Refining a minibinder against HisH

The target is HisH from Alphaproteobacteria, the subunit of imidazole glycerol phosphate synthase that releases ammonia from glutamine during histidine biosynthesis.

Target sequence: MKKLATIVDYGLGNIVSAQQSFLKVVQDNSLDIDVIISHDPEKIKSSSYIVLPGQGAFQSCMDGLNNIDGMVDILEQCVLKNKVPFLGICVGMQLLADESYENGKHKGLGWIGGSIKKLFGPNLKFPHMGWNNVKIRESFPKMIFSKENKDFYFVHSYYFECLNKKNIIGSTKYGLNFASIIGKENIYGVQFHPEKSSVQGLQLIKNFLSI

The starting binder, 65 residues long: QDYYDEFNDFMQFLYRKQGGYFDEPLFDFFAQFNRKNFNERDYREMERFFSSNYGDEFREFFRRR

Predicted starting complex, target first:
């Protein structure tokens, strides 16, 4: 039976670009995986991989998820109970936090302990926009993320401040040293956009689909 | 390098003017350029794109310089 990778459509995020990058990885590596975009909890229920993209305000993305009846419940069933591999991208990673301070205080999914806070630093431009280096934690398994430092494409004004530093897989310097890759069990999040990060982004997608 | 930084500044200007978000074509276009190997051809491509698609904003931003 062909595995299903689902890109969650809740009205926000670069879903077409994400799908095309995932499809390219599937085609280039002859993987037996269907890549779909869906807003339907019943279709998400059968996923072997779940991808949550996100763009814009934290609150808008959480509202988008909450406005689809059964969506948060099915994501929790698949990801938390059934341990389906999960990848949050940009704001989709940030939604994993307990709360965000973007334009007030807003509750997130609470899957990885922490808070979303505004980037800061003297003489820096915001949003953090462009290619920047990601340094992988020395002790993290190489198979999912390469230990070699690699450049990825960023555009964000807020970052994920983890409560538990064990959840920080990779970090990036821009004013402060922030978590650019996080993880807990089957749950992964990246602050950068792998769908816009050329060869390094496609390699990350390939590694995710190999879980 | 100096030219990449000017266009990055322009992207920051557009971000603020558009209410803190980017449309996908703008985001896709800028992402294809890297500061590390930015050259004169890249500059001309960016200049053409921004002047053609964001002409009023482009003239406003660079007139202030």
């Amino acid at each position: 039976m062909k595995k299903l990778a689902t890109i969650v459509d809740y009205g926000l995020g670069n879903i077409v670009s994400a799908q095309q990058s995932f499809l390219k990885v599937v085609q280039d590596n002859s993987l037996d995986i269907d890549v779909i975009i869906s807003h339907d909890p019943e279709k998400i229920k059968s996923s072997s991989y779940i991808v949550l993209p996100g763009q814009g305000a934290f609150q808008s993305c959480m509202d988008g998820l909450n406005n689809i009846d059964g969506m948060v419940d099915i994501l929790e069933q698949c990801v938390l109970k059934n341990k389906v591999p999960f990848l949050g991208i940009c704001v989709g990673m940030q939604l994993l936090a307990d709360e965000s301070y973007e334009n007030g205080k807003h509750k997130g999914l609470g899957w990885i302990g922490g808070s979303i806070k505004k980037l800061f630093g003297p003489n820096l431009k915001f949003p953090h926009m462009g290619w920047n280096n990601v340094k992988i934690r020395e002790s993290f398994p190489k198979m999912i993320f390469s230990k070699e430092n690699k450049d990825f494409y960023f555009v964000h004004s807020y970052y994920f401040e983890c409560l538990n530093k064990k959840n920080i897989i990779g970090s990036t310097k821009y004013g402060l040293n922030f978590a650019s890759i996080i993880g807990k069990e089957n749950i992964y999040g990246v602050q950068f956009h792998p769908e816009k990060s050329s060869v390094q982004g496609l390699q990350l997608i390939k590694n995710f689909l190999s879980i | 390098q100096d030219y990449y930084d000017e266009f990055n500044d322009f992207m920051q200007f557009l971000y603020r003017k558009q209410g803190g978000y980017f449309d996908e074509p703008l985001f896709d276009f800028f992402a294809q350029f890297n500061r590390k190997n930015f050259n004169e051809r890249d500059y001309r491509e960016m200049e053409r794109f921004f002047s053609s698609n964001y002409g009023d904003e482009f003239r406003e931003f660079f007139r202030r310089r």

The site spans a target loop from Lys125 to Met129, strand residues Trp131, Asp151, Tyr153 and Val155, and nearby residues including Asn14, Ser17, His193 and Lys196. Every structure and outcome here is computed, and nothing is measured. Each step edits the working design, the best so far, which initially has no reliably predicted binding position.

Step 1, Glu24Asp in the binder's second helix, leaves the ranking about the same. The side chain shortens but keeps its charge, and the binder still finds no definite placement. The edit is dropped.

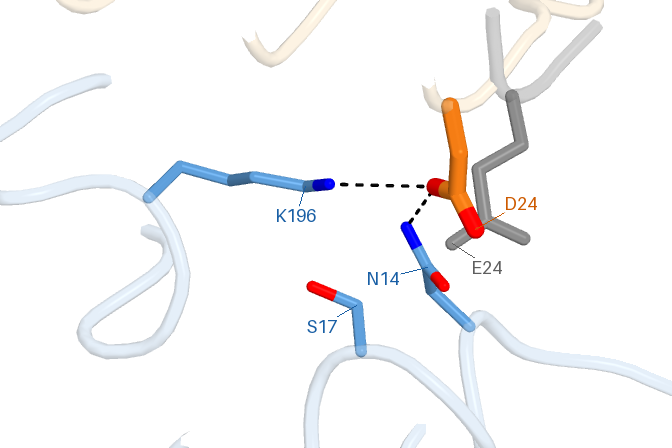
Glu24Asp near target Asn14, Ser17 and Lys196, with the old side chain gray, the new one orange and target residues blue. Dashes in these pictures mark polar contacts in a single prediction; a bond that most other predictions lack is treated as absent in the text.

Step 2, Phe27Leu in the same helix, is computed to be favorable. The binder now docks convincingly, with Leu27 against target Val155. A smaller, flexible hydrophobic group may fit here more easily than a rigid ring. This becomes the working design.

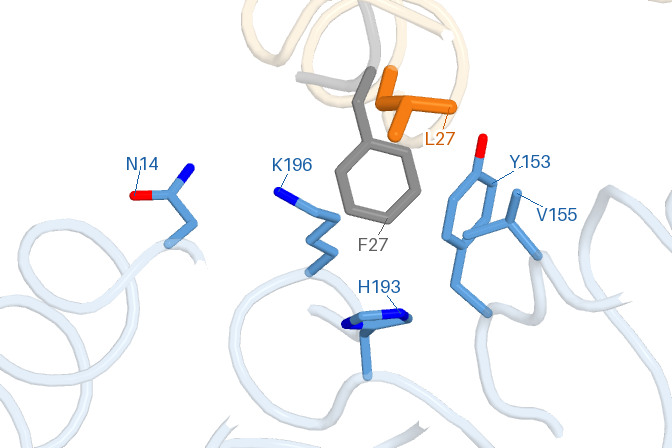
Phe27Leu with target Tyr153, Val155, His193 and Lys196.

In step 3, Phe33Ala + Lys36Arg ranks lower. In the loop after the second helix, Phe33 had made a backbone hydrogen bond to target Trp131, and Lys36 a salt bridge to target Asp151. Docking becomes uncertain, although the edits in principle preserve both backbone and charge. Neither is kept.

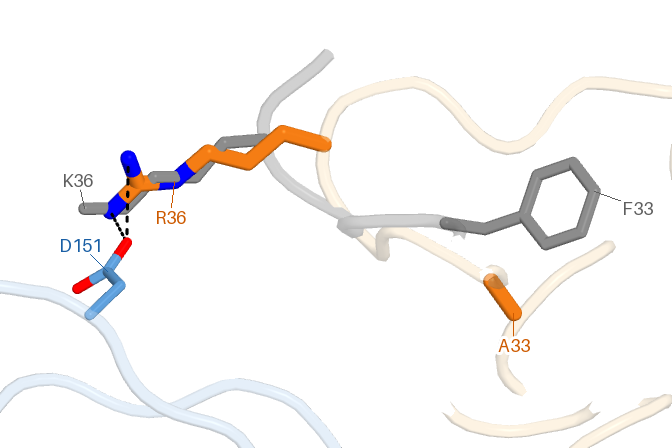
Lys36Arg and Phe33Ala with target Asp151.

Step 4, Asp9Ala + Phe30Ile + Asn34Glu, underperforms in silico and is discarded. Asp9 had paired with target Lys125, Phe30 had touched target Met129 and Tyr153, and Asn34 had rested on target Trp131. No dependable placement remains. Removing a salt bridge or bringing an acid near target Asp151 could each contribute.

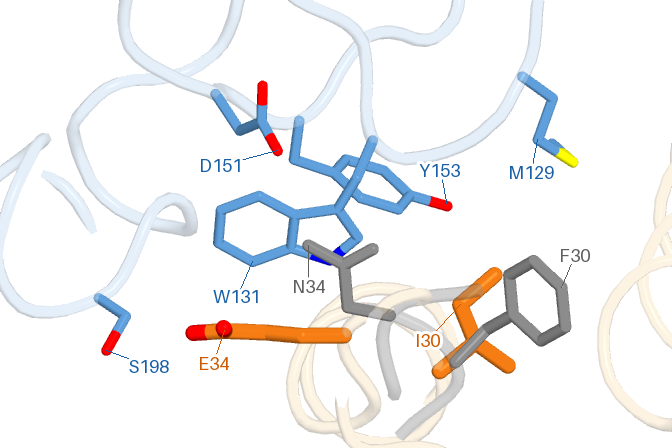
Phe30Ile and Asn34Glu with target Met129, Trp131, Asp151 and Tyr153.

Step 5, Asn34Arg, brings a predicted gain and is kept. This loop position still lies against target Trp131 and now takes over the salt bridge to target Asp151 from binder Lys36. Arginine probably suits the spot because it can lie along an aromatic ring while presenting a positive charge.

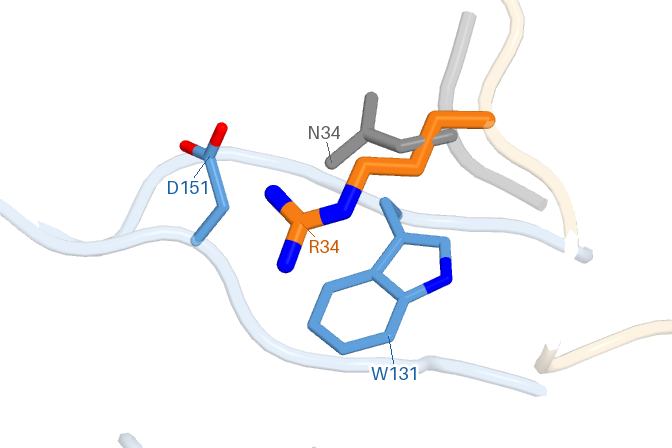
Asn34Arg with target Trp131 and Asp151.

With Arg16Tyr in the first helix, step 6, the modelled interface deteriorates. Arg16 only grazed target Phe126, whereas tyrosine hydrogen-bonds to its backbone. However, binder Arg65 ends up near target Lys125, and repulsion may outweigh the new bond. The working design stands.

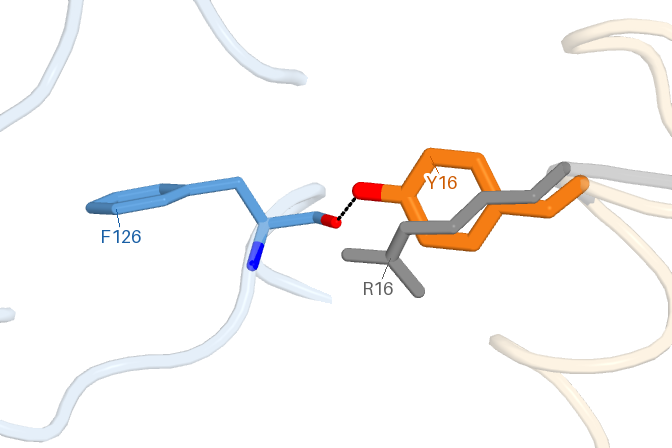
Arg16Tyr with target Phe126.

Step 7, Phe22Asn + Phe33Ile + Arg34Met, produces a large predicted loss and is dropped. Docking is no longer reliable. Phe22, in the loop after the first helix, had covered target Pro127, Met129 and Val155, a hydrophobic patch ill suited to asparagine. Methionine cannot replace Arg34's salt bridge, while Phe33 had only brushed target Trp131. Their separate effects are unknown.

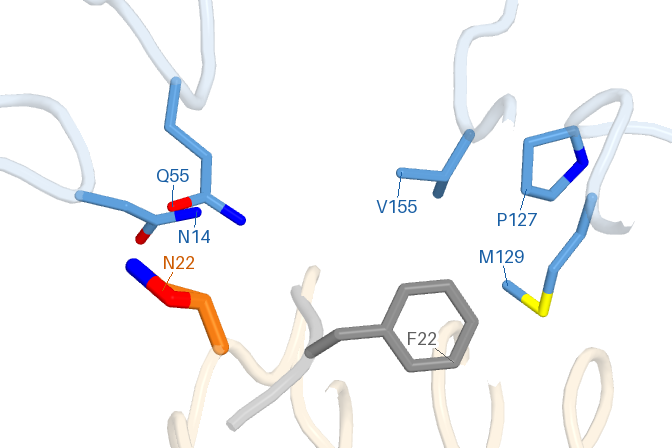
Phe22Asn with target Pro127, Met129 and Val155.

Step 8, Asn8Tyr + Arg16Tyr, outperforms the working design in silico and replaces it. In the first helix, Asn8 had hydrogen-bonded to the backbone of target Met129. Tyr8 instead lies against target Lys125 and Met129 and bonds to the Pro127 backbone. Binder Gln12 leaves target Lys125 and Pro127 for the Phe126 backbone, while Tyr16 makes only glancing contact. Since Arg16Tyr alone ranked lower, Tyr8's added packing likely drives the gain, though the pair may cooperate.

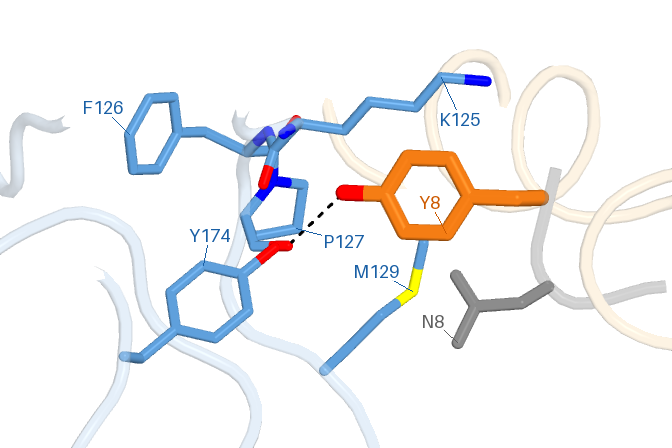
Asn8Tyr with target Lys125, Phe126, Pro127 and Met129.

Step 9, Gln12Glu + Leu27Tyr, is computed to be strongly unfavorable. Glu12 keeps the bond to the target Phe126 backbone and adds packing there. Tyr27 retains leucine's contacts with target Val155 and Lys196 and also reaches Asn14 and His193. These extra contacts do not explain the loss, though a ring at 27 may again fit poorly. Both edits are dropped.

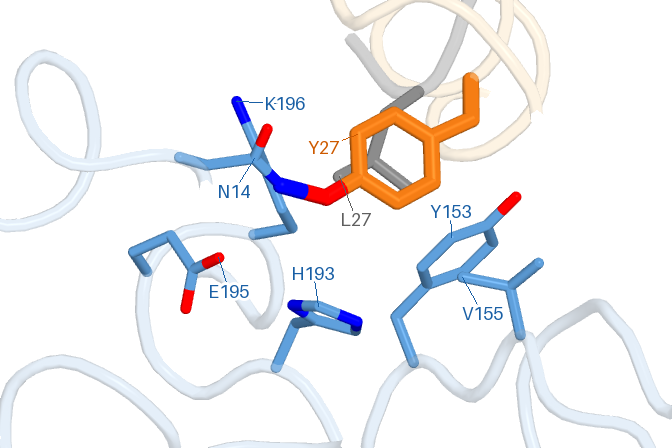
Leu27Tyr with target Asn14, Val155, His193 and Lys196.

In step 10, Asp28Tyr ranks lower and is set aside. This second-helix position trades a salt bridge with target Lys196 for a faint touch. A bulky ring that offers the lysine little in return seems a poor match.

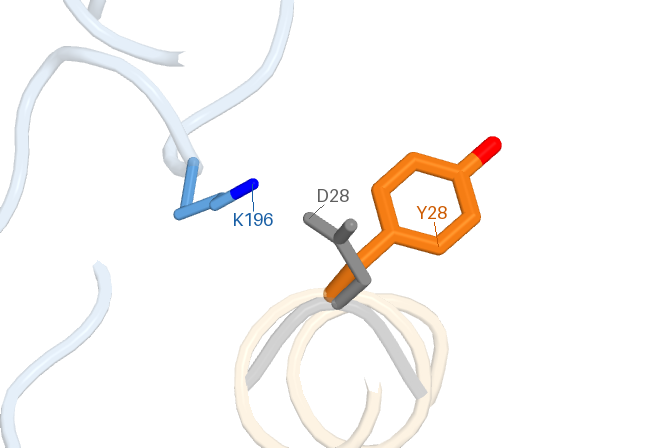
Asp28Tyr with target Lys196.

The modelled interface deteriorates sharply in step 11, Glu24Asp + Ala31Pro + Arg64Gln, and nothing is kept. The binder shifts, and position 24 loses target Asn14, Ser17 and Lys196. Ala31 had packed against target Tyr153 and made a backbone hydrogen bond to Trp131, whereas Pro31 touches target Ser198. Binder Phe22 also leaves target Met129, and position 64 stays off the interface. Proline, which distorts helices, is a plausible but unproven cause.

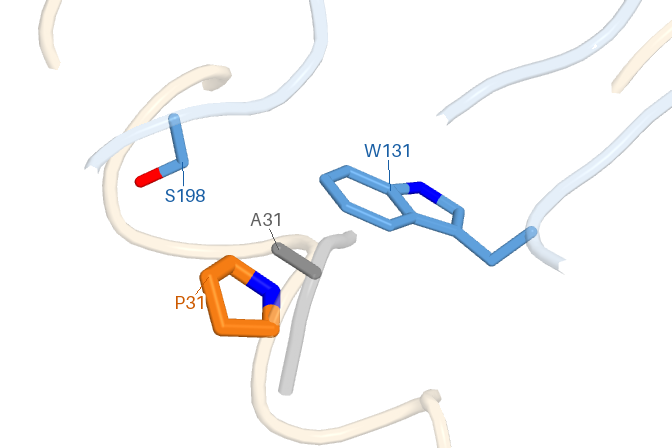
Ala31Pro with target Trp131 and Ser198, the old binder laid onto the new pose.

Step 12, Asp28Gln + Phe30Trp, makes no clear difference in silico and is not adopted. Trp30 packs on target Tyr153, which Phe30 had come to touch only lightly, and bonds to the target Met129 backbone. Meanwhile position 28 loses its salt bridge and binder Glu24 its bond to target Ser17, so the changes may cancel.

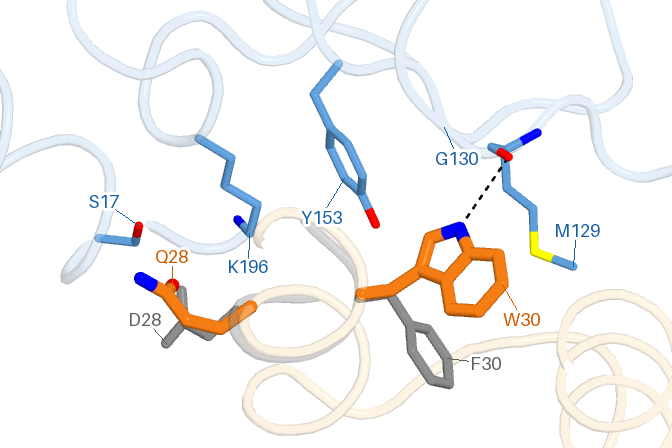
Phe30Trp and Asp28Gln with target Ser17, Met129, Tyr153 and Lys196.

Step 13, Leu27Asp + Ala31Tyr, ranks far lower and is discarded. Asp27 bonds to target Tyr153 and pairs with Lys196 but leaves Val155. Tyr31 touches target Trp131 and Ser198 without alanine's backbone bond, and binder Glu24 loses its partners. A charge in a hydrophobic spot and a ring in a tight one could both displace the helix.

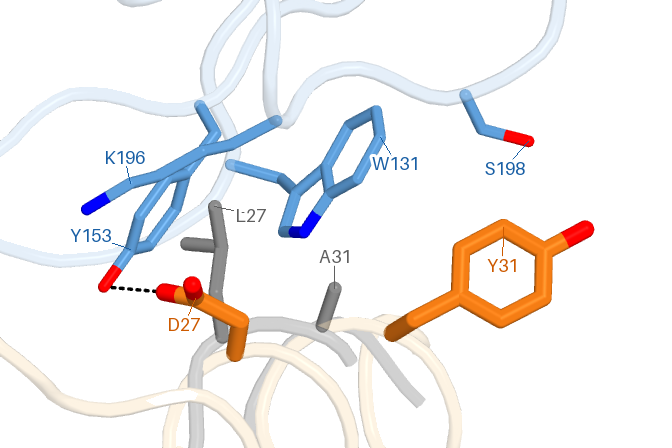
Leu27Asp and Ala31Tyr with target Trp131, Tyr153, Lys196 and Ser198, the old binder laid onto the new pose.

The modelled interface improves in step 14, Glu24Asp + Phe30Val + Phe58Leu, and all three edits are carried forward. Asp24 keeps glutamate's contacts with target Asn14, Ser17 and Lys196. Val30 packs against target Tyr153, which the ring only skimmed. Leu58, in the third helix, has no lasting target contact. The helix may sit more snugly with valine, but no single edit can be credited.

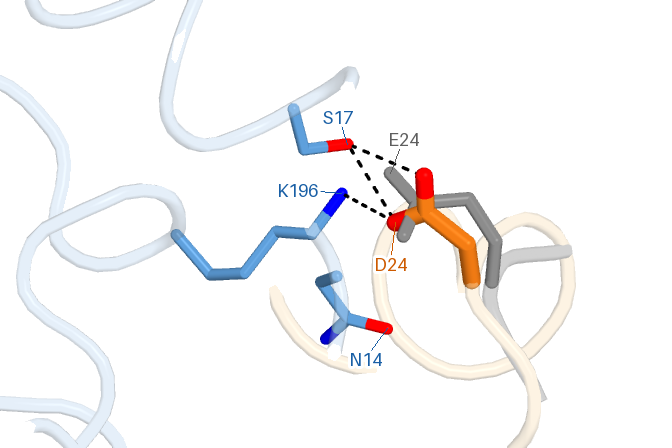
Glu24Asp with target Asn14, Ser17 and Lys196.

Step 15, Arg35Lys, is computed to be neutral and is not kept. Neither side chain at this loop position engages the target steadily, and the charge is unchanged.

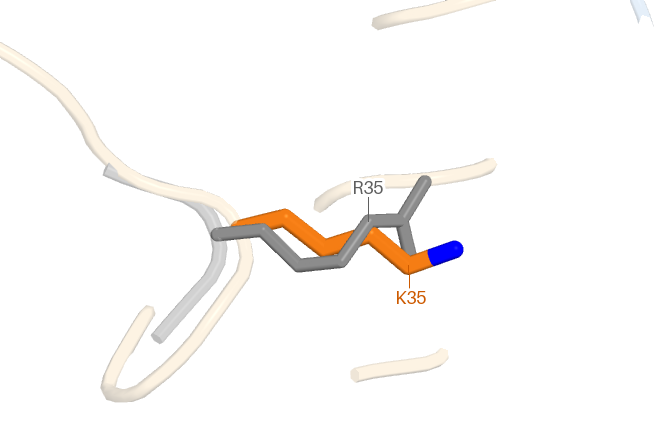
Arg35Lys, with no target residue close enough to be drawn.

Step 16, Asp28Gln alone, ranks about level, so aspartate stays. Glutamine still packs against target Lys196 and replaces the salt bridge with a hydrogen bond. Set beside the tyrosine result, this suggests that a modest polar partner matters more here than charge.

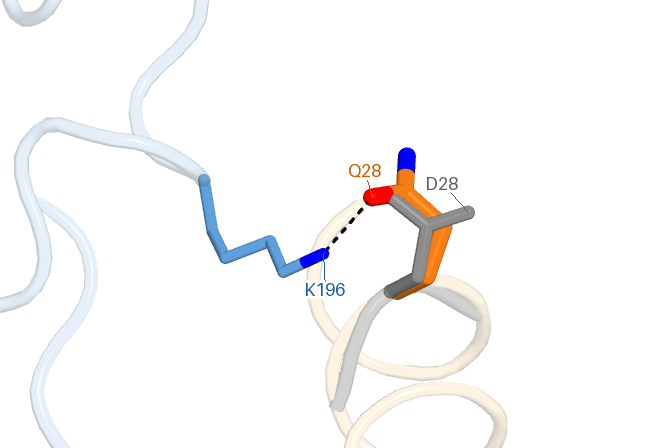
Asp28Gln with target Lys196.

Step 17, Leu27Tyr + Asp28Glu + Ala31Val, gives a predicted loss and is dropped. Glu28 and Val31 preserve their predecessors' contacts, while Tyr27 adds packing on target Val155 and a bond to His193. Elsewhere, binder Tyr15 loses its bond to target Ser157, and Asp24 gives up target Ser17 and exchanges packing on Asn14 for a hydrogen bond. The ring may be nudging its neighbors out of place.

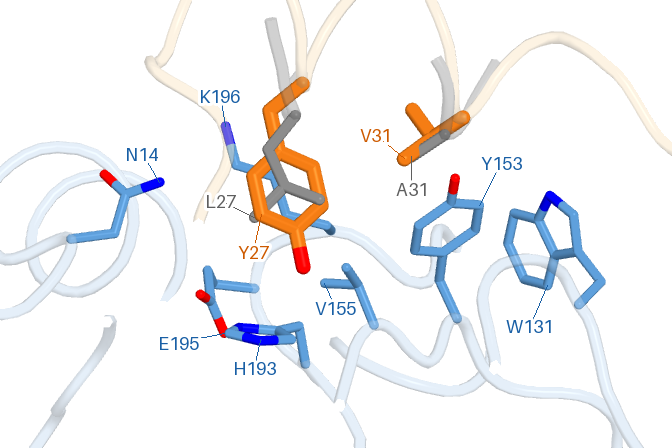
Leu27Tyr and Ala31Val with target Trp131, Tyr153, Val155, His193 and Lys196.

In step 18, Ala31Val alone leaves the ranking essentially unchanged and is not adopted. Valine keeps the backbone bond to target Trp131 and the packing on Tyr153, with minor contact changes nearby. The previous loss therefore more likely involves Tyr27 or Glu28.

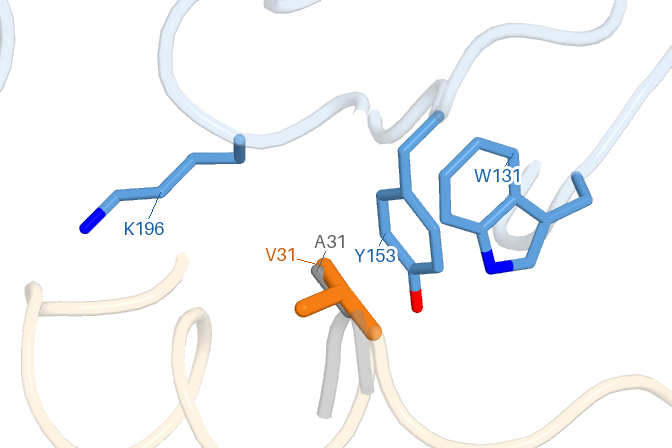
Ala31Val with target Trp131, Tyr153 and Lys196.

The best design is that of step 14, carrying Asn8Tyr + Arg16Tyr + Glu24Asp + Phe27Leu + Phe30Val + Asn34Arg + Phe58Leu. It ranks far higher than the start, and its interface is confidently predicted.

Final sequence: QDYYDEFYDFMQFLYYKQGGYFDDPLLDFVAQFRRKNFNERDYREMERFFSSNYGDELREFFRRR

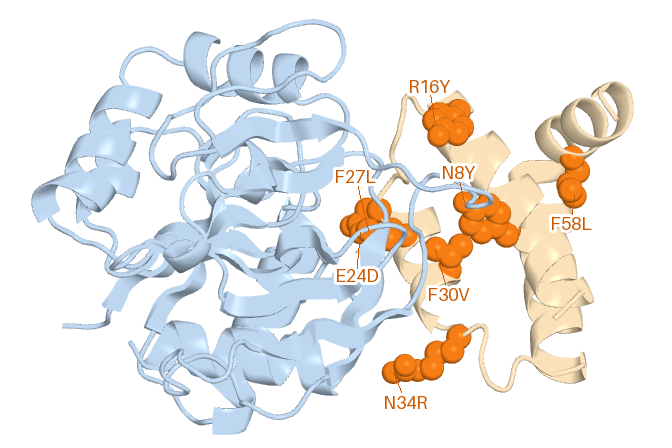
The whole final complex, with the target pale blue, the binder pale orange and side chains that differ from the start as orange spheres.

Along the target loop from Lys125 to Met129, the predictions favor a binder that combines packing with hydrogen bonds to the backbone. Binder Tyr8 does both, supported by Asp9's salt bridge and Gln12's hydrogen bond. Binder Met11, Tyr15, Tyr16 and Phe22 cover the hydrophobic surface of target Pro127, Met129 and Val155, and Tyr21 rests on target Gln55 and Gly56.

Around target Tyr153, the predictions favor compact hydrophobic residues: leucine at binder position 27, valine at 30, and alanine or valine at 31, whose backbone bonds to target Trp131. Polar contacts flank these, with an acid at 24 and aspartate or glutamine at 28 facing target Lys196, and arginine at 34 spanning target Trp131 and Asp151.

The predictions disfavor rings at binder positions 27 and 28. From combined edits only, they also argue against aspartate at 27, proline or tyrosine at 31, and giving up Phe22 or Arg34. Additional contacts alone do not ensure a predicted gain, especially when neighboring residues lose theirs.